# Shaping a minibinder against a YtkA-like protein

The target is a bacterial YtkA-like domain-containing protein, and the sequence used here may be just one domain of it. Its binding site spans a set of β-strands, which mix aromatic, polar and charged side chains, and neighboring loops, one rich in proline and methionine.

Target sequence: MKLLSLLFTLALSLSALNASAFEQEAQSRATTVKLSSEKPLVVGNNTIVFQIFRDGKATSGDTVTIKSFMPAMPGMPYMDFKEAAKELGDGRYESVVNFSMSGTWQIHIFITSSDGKKYRVKTSINL

The binder has 71 residues, with two helices joined by a long loop.

Starting binder sequence: DEEFERLFREEMRRFGRFYLYGEDEGGGAEDENDEDEEENARRFREIVEQIRRYYRRFYDEMQRLRRQQQQ

Here is the predicted structure of the unmutated complex.
């Protein structure tokens, strides 16, 4: 009984380690953002979690806006996307981010903390 | 190729304004400083090199389609 329970617990822990298909980290001075998604990123809509740490601590009460954009390509219109993220807790903020084509997208994460200070973290995502 | 370089430089000028300064003019973070400007410029140059390759593919495809339409 105890050995079987221990093996079951270990198996659950290993499954949790492989829960995300996409992970990326970006940092600007004291602010770190960990991006993750349960599914591989695709052209179209993607649910992405942004976990925000400031001075090593998960934040709460931030207002978070995600902007994704790329330069205009020959023969194609300029494309961008902007969406507010909703707070999940433990510094996690969730947004649906749209990528209308494959390529290198710039992701700007605009953060306004509850005391009104503004932060911006930048990263790139290749599709 | 003079057309490619002109188009690419113009688009990188526009893109650089959005990347370095944000969608809204003056939309930087409160704690950005001169060191952040240098780091942002470095990151921008790296991204520009990645974009150049992708831009070239679209440019070549656009030129190929234009030639097909001239027949």
């Amino acid at each position: 009984m105890k050995l079987l329970s221990l093996l079951f617990t270990l198996a659950l822990s290993l499954s949790a380690l492989n829960a995300s298909a996409f992970e990326q980290e970006a940092q600007s001075r004291a602010t770190t953002v960990k991006l993750s998604s349960e599914k591989p990123l695709v052209v179209g809509n993607n649910t992405i979690v942004f976990q925000i740490f400031r001075d090593g601590k998960a934040t709460s009460g931030d207002t978070v806006t995600i902007k994704s954009f790329m330069p205009a390509m020959p023969g194609m219109p300029y494309m961008d996307f902007k969406e507010a993220a909703k707070e999940l807790g433990d510094g996690r903020y969730e947004s649906v981010v749209n990528f209308s084509m494959s390529g290198t997208w710039q992701i700007h994460i605009f953060i306004t903390s509850s005391d009104g200070k503004k932060y911006r973290v930048k990263t790139s995502i290749n599709l | 190729d003079e057309e490619f370089e002109r188009l690419f430089r113009e688009e990188m000028r526009r893109f650089g304004r959005f990347y370095l300064y944000g969608e809204d003019e003056g939309g930087g973070a409160e704690d950005e400083n001169d060191e952040d400007e240098e780091e942002n410029a470095r990151r921008f140059r790296e991204i520009v090199e990645q974009i150049r390759r992708y831009y070239r593919r679209f440019y070549d495809e656009m030129q190929r389609l234009r030639r097909q339409q001239q027949q």

All structures and effects on binding described here come from computation, not measurement. Each design makes two swaps in the running best and is compared with it.

## The helices and their connecting loop

What does Y19I/F58Y do, given that binder Y19 lies against target Q106 and K122, and binder F58 against target M73, P74, M76 and M101?

Predicted affinity falls sharply. No reliable bound arrangement emerges, so there are no new contacts to interpret. Isoleucine may lack the reach of the tyrosine ring, but this pair cannot separate the swaps.

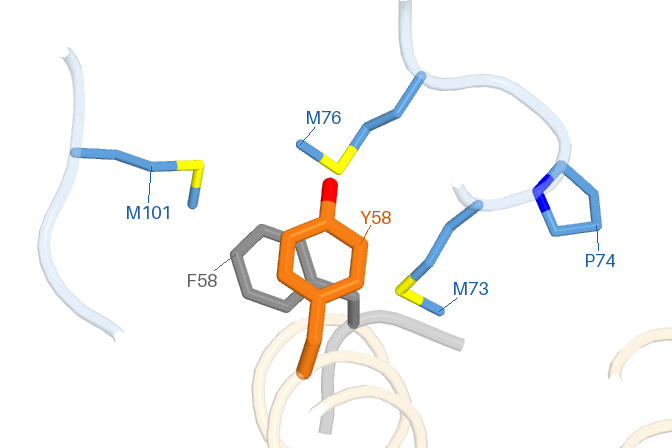
F58Y is shown with the old side chain in gray, the new one in orange, and target M73, P74, M76 and M101 in blue. Throughout, dashed lines are the polar contacts of just the one model drawn; the discussion ignores those that don't recur across predictions.

How does Y21Q/D36M fare, when binder Y21 only grazes target R120 and binder D36 forms a salt bridge with target R29?

The predicted effect is strongly negative, and the binder's placement becomes uncertain. Methionine cannot keep a salt bridge, which may contribute, as may the loss of the tyrosine.

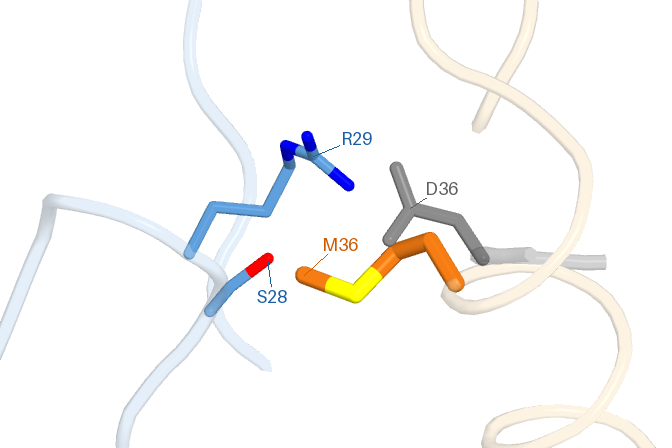
D36M is overlaid on the earlier pose, beside target S28 and R29.

Binder F15 rests on target F69, P71 and Q106, while binder E35 brushes target R29. What follows from F15I/E35Q?

This design is expected to be a much weaker binder, with no dependable position on the target. F15I is the likelier cause, since a branched side chain would struggle to replace a flat ring against phenylalanine and proline.

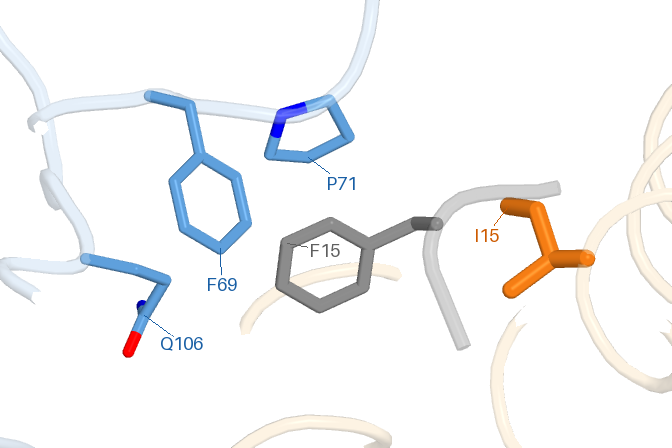
F15I is overlaid on the earlier pose, with target F69, P71 and Q106.

What about D31S/E32R, where binder D31 lightly touches target R29 and Y119, and binder E32 pairs with the charge of target R120?

The pair is computed to be highly unfavorable and gives no trustworthy complex. Placing a positive charge near the target's arginine plausibly turns attraction into repulsion.

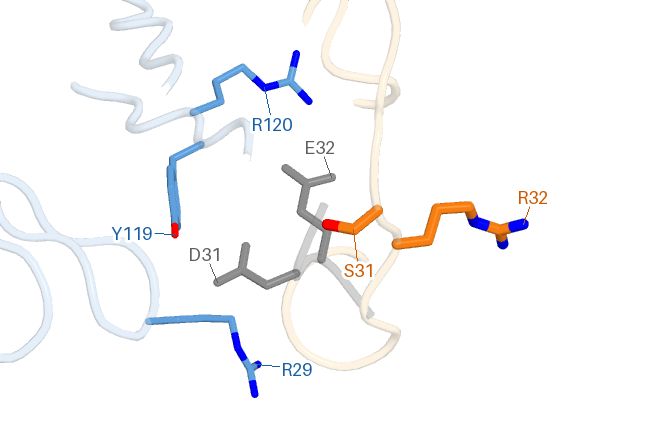
D31S/E32R is overlaid on the earlier pose, near target R29, Y119 and R120.

Binder E11 sits on target P71 and A72 and hydrogen-bonds to the latter's backbone, while binder N40 skims target K122. What does E11F/N40W bring?

Predicted affinity drops steeply, and the binding mode is unresolved. Either bulky ring could be hard to fit where a smaller polar side chain sits.

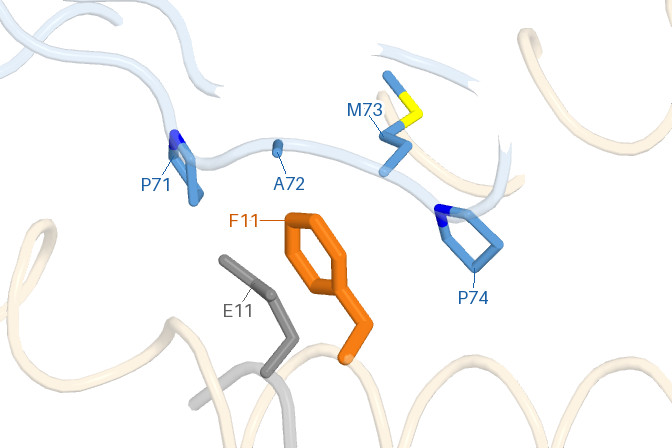
E11F appears with target P71, A72, M73 and P74.

And E11I/G27D, which changes that same glutamate and a binder glycine with no lasting target contact?

The predicted effect is strongly negative, again without a settled pose. Losing binder E11 is the common thread, although replacing glycine could also restrict the loop. The starting design remains the running best.

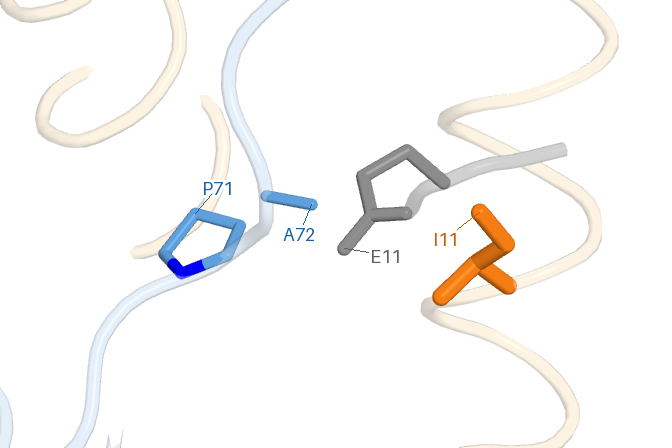
E11I is overlaid on the earlier pose, beside target P71 and A72.

## Around the target's aromatic residues

Binder F18 leans on target Y78, and binder D31 hardly reaches target R29 and Y119. What happens with F18R/D31Y?

Predicted affinity rises, and both swaps enter the running best. Binder R18 lies along target F69 and Y78 and hydrogen-bonds to the latter. Binder Y31 nestles among target F110, K118, Y119 and R120, whose rings and long carbon stems should suit an aromatic side chain. Nearby, binder E32 takes over from E30 in a backbone hydrogen bond to target K118. The added packing probably helps, though neither swap can be credited alone.

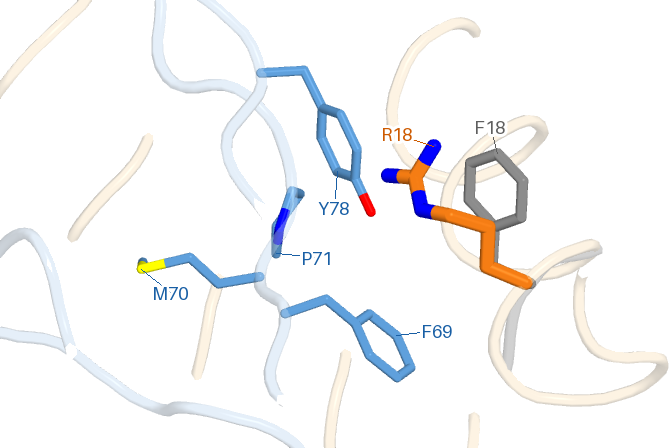
F18R appears with target F69, M70, P71 and Y78.

What comes of E11Y/R18V, which replaces the binder's glutamate on target P71 and A72 and its new arginine on target F69 and Y78?

A much weaker binder is expected. Binder Y11 still bonds to the backbone of target A72 and touches target M73, while binder V18 meets target P71 and Y78 without a hydrogen bond. Binder M12 loses target P71, and binder F15 loses target F69 and Q106, suggesting that the first helix is less well seated.

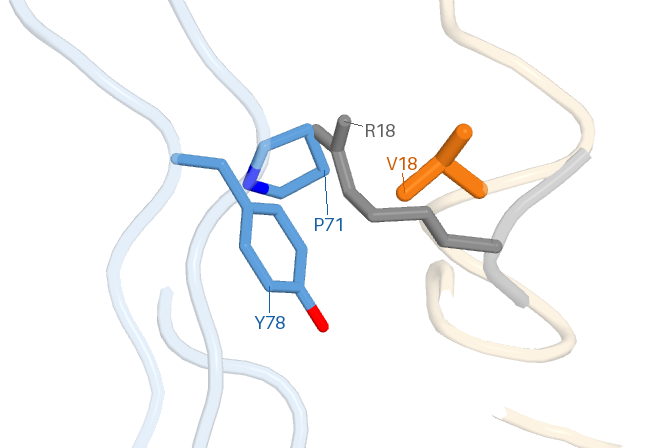
R18V appears near target P71 and Y78, with the old binder overlaid on the new pose.

Binder E32 now contacts target K117, Y119 and the K118 backbone, and binder Y59 rests on target P74. How does E32Y/Y59M compare?

It is computed to be unfavorable. Binder M59 makes no stable contact. Binder Y32 settles on target F110, K118, Y119 and R120, while binder Y31 loses the first two of these, so the adjacent tyrosines seem to compete for one patch.

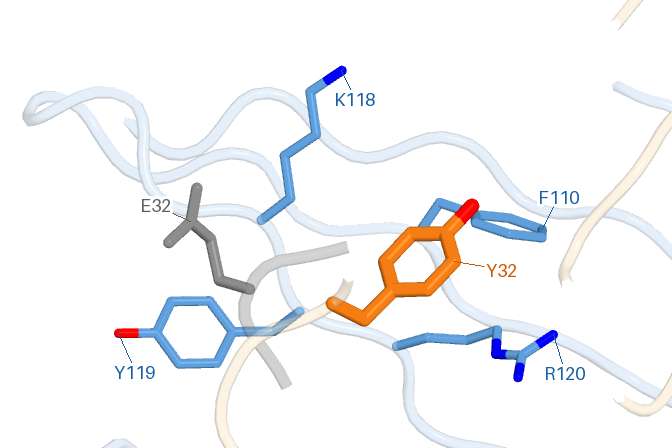
E32Y appears with target F110, K118, Y119 and R120, with the old binder overlaid on the new pose.

What does F15I/Y19Q do, with binder F15 on target F69, P71 and Q106, and binder Y19 on target Q106, H108 and K122?

Predicted affinity falls a long way, and the binder shifts. Its I15 has no consistent partner, its Q19 only grazes target P71, A72 and Y78, and its E11 loses hold of the target loop. Together with the earlier swaps at these positions, this suggests that the two rings anchor the first helix.

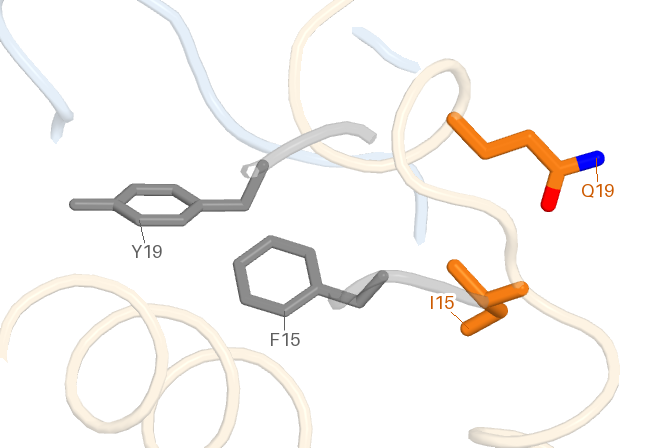
F15I/Y19Q is shown with the old binder overlaid on the new pose.

## The target's loops and adjoining strands

Binder N33 hydrogen-bonds to target S28 and R120 and touches target Y119, while binder F58 covers target M73, P74, M76 and M101. What is the effect of N33Q/F58L?

The predicted effect is negative. Binder Q33 gives up those bonds and merely brushes target R29, and binder L58 no longer reaches target M101. Glutamine may be too long for its niche, and leucine too small for its own.

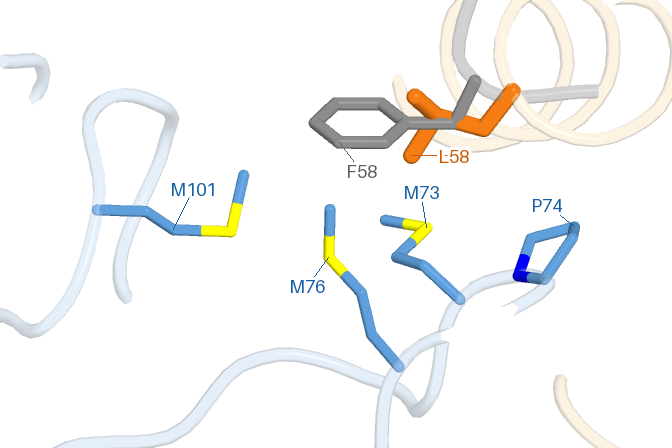
F58L appears with target M73, P74, M76 and M101.

What about Y54E/F58Y, where binder Y54 touches target G103 and binder F58 occupies that same methionine-rich patch?

This design is expected to be a stronger binder and becomes the running best. Binder E54 hydrogen-bonds to both the side chain and backbone of target T104. Binder Y58 keeps target M73, P74 and M101 and bonds to the backbone of target S102. Binder Q50 also gains bonds to target T104 and N126.

Polar partners appear to suit this stretch of the target. Since F58Y is tolerated here, Y19I looks the likelier problem in Y19I/F58Y, although the backgrounds differ.

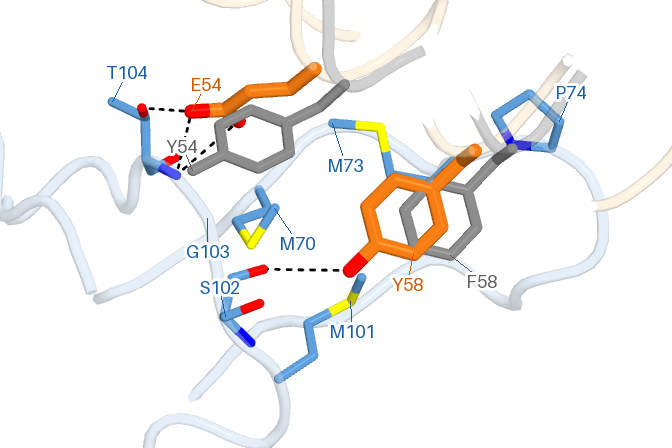
Y54E/F58Y appears with target residues including M73, M101, S102 and T104.

How does E11M/E25M fare, replacing binder E11 on target P71 and A72 along with binder E25, which has no regular partner?

It is computed to be highly unfavorable, with no credible pose. Every replacement of binder E11 accompanies a large predicted loss, which points to a preference for glutamate, though each comes with another swap. The contacts do not fully explain this, since tyrosine keeps a bond to target A72.

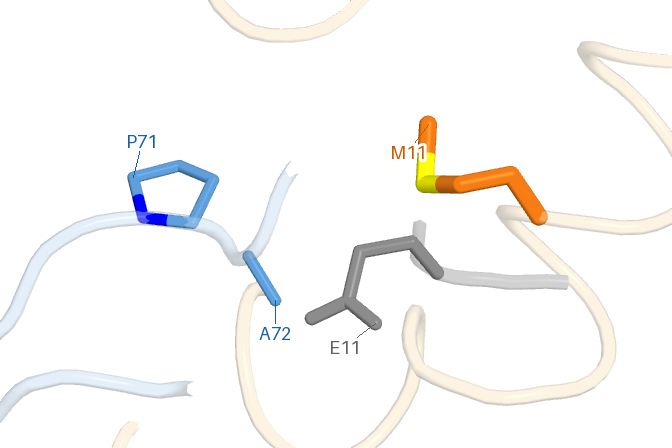
E11M appears beside target P71 and A72.

## Across the strand surface

Binder G22 and N40 make only glancing contact with target R120 and K122, respectively. What follows from G22D/N40E?

The predicted effect is positive, and both swaps join the running best. Binder D22 forms salt bridges with target K67 and R120, hydrogen-bonds to target H108 and lies against target F110. Binder E40 pairs with target K122. Charge complementarity is the likely reason, though the share of each acid is unknown.

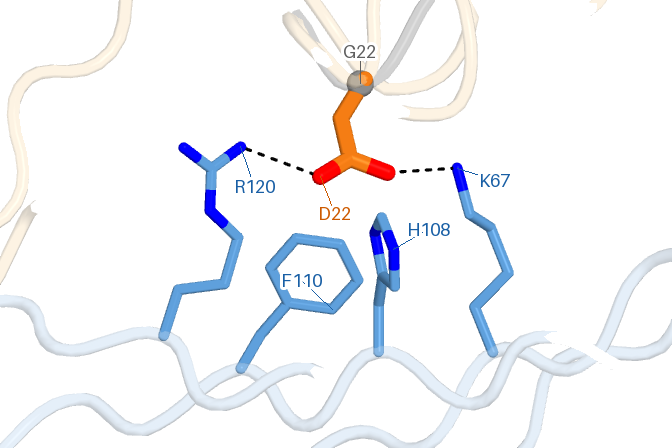
G22D appears with target K67, H108, F110 and R120.

Binder Y31 sits among target F110, K118, Y119 and R120, and binder E35 hydrogen-bonds to target S28 and R29. What does Y31V/E35Y change?

Predicted affinity falls. Binder V31 reaches only target R120, binder Y35 bonds to target R29 but not S28, and binder D22 loses its salt bridge to target K67. Valine is probably too small to span the patch, though the lost polar contacts may matter too.

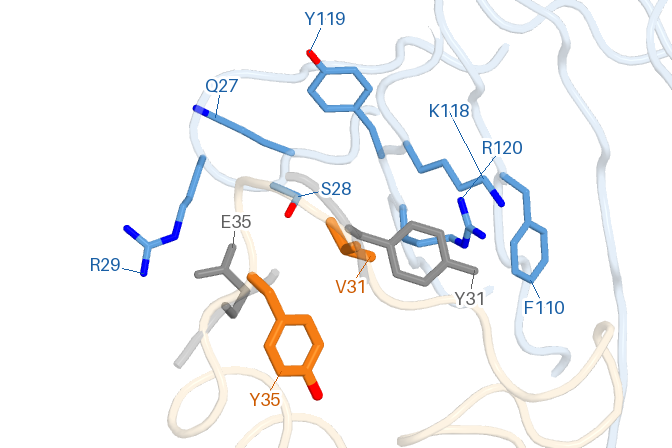
Y31V/E35Y appears with target residues including S28, R29, F110, Y119 and R120.

What happens with R18M/Q50L, when binder R18 engages target F69 and Y78, and binder Q50 bonds to target T104 and N126?

Predicted affinity is about unchanged, and the running best stays as it is. Binder M18 retains only target F69, and binder L50 has no lasting contact. Meanwhile, binder R14 picks up target Y78, and binder D36 pairs with target R29. These gains may compensate, or the lost hydrogen bonds may be worth little.

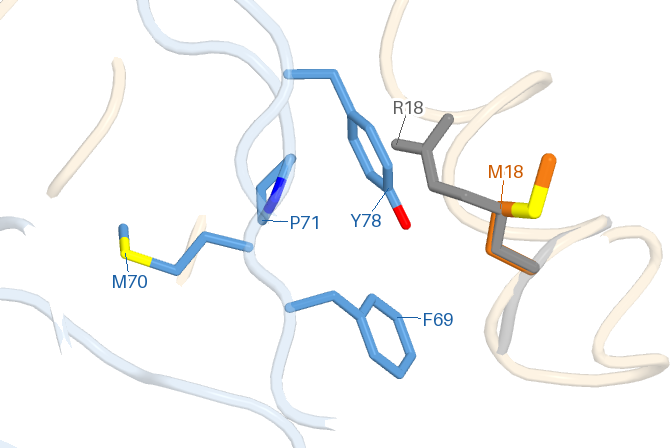
R18M appears with target F69, M70, P71 and Y78.

## The whole interface

The best design overall carries F18R/G22D/D31Y/N40E/Y54E/F58Y. It is predicted to bind far more strongly than the start, through a confidently modelled interface.

Final binder sequence: DEEFERLFREEMRRFGRRYLYDEDEGGGAEYENDEDEEEEARRFREIVEQIRREYRRYYDEMQRLRRQQQQ

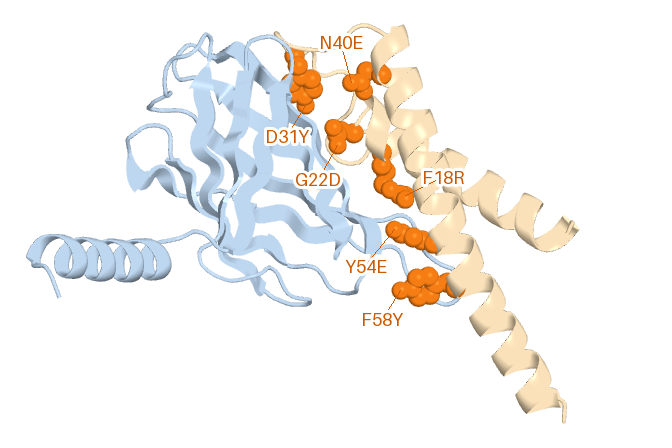
The final complex shows the target in pale blue, the binder in pale orange, and side chains that differ from the start as orange spheres.

What does this target want from a binder?

Because the swaps come in pairs, each positional preference is an inference. The predictions favor aromatic rings at binder positions 15 and 19, over target F69, P71 and Q106, with glutamate at binder position 11. They also favor tyrosine at binder position 31, against target F110 and Y119, and a ring at 58 on the target's methionine-rich patch.

Around these anchors, they favor acids at binder positions 22 and 40, facing target K67, R120 and K122, and hydrogen bonds from binder N33 and E54. Binder positions 18 and 50 look more tolerant. The predictions argue against shrinking the anchoring rings, making binder position 11 hydrophobic, or putting a positive charge or a competing ring at binder position 32.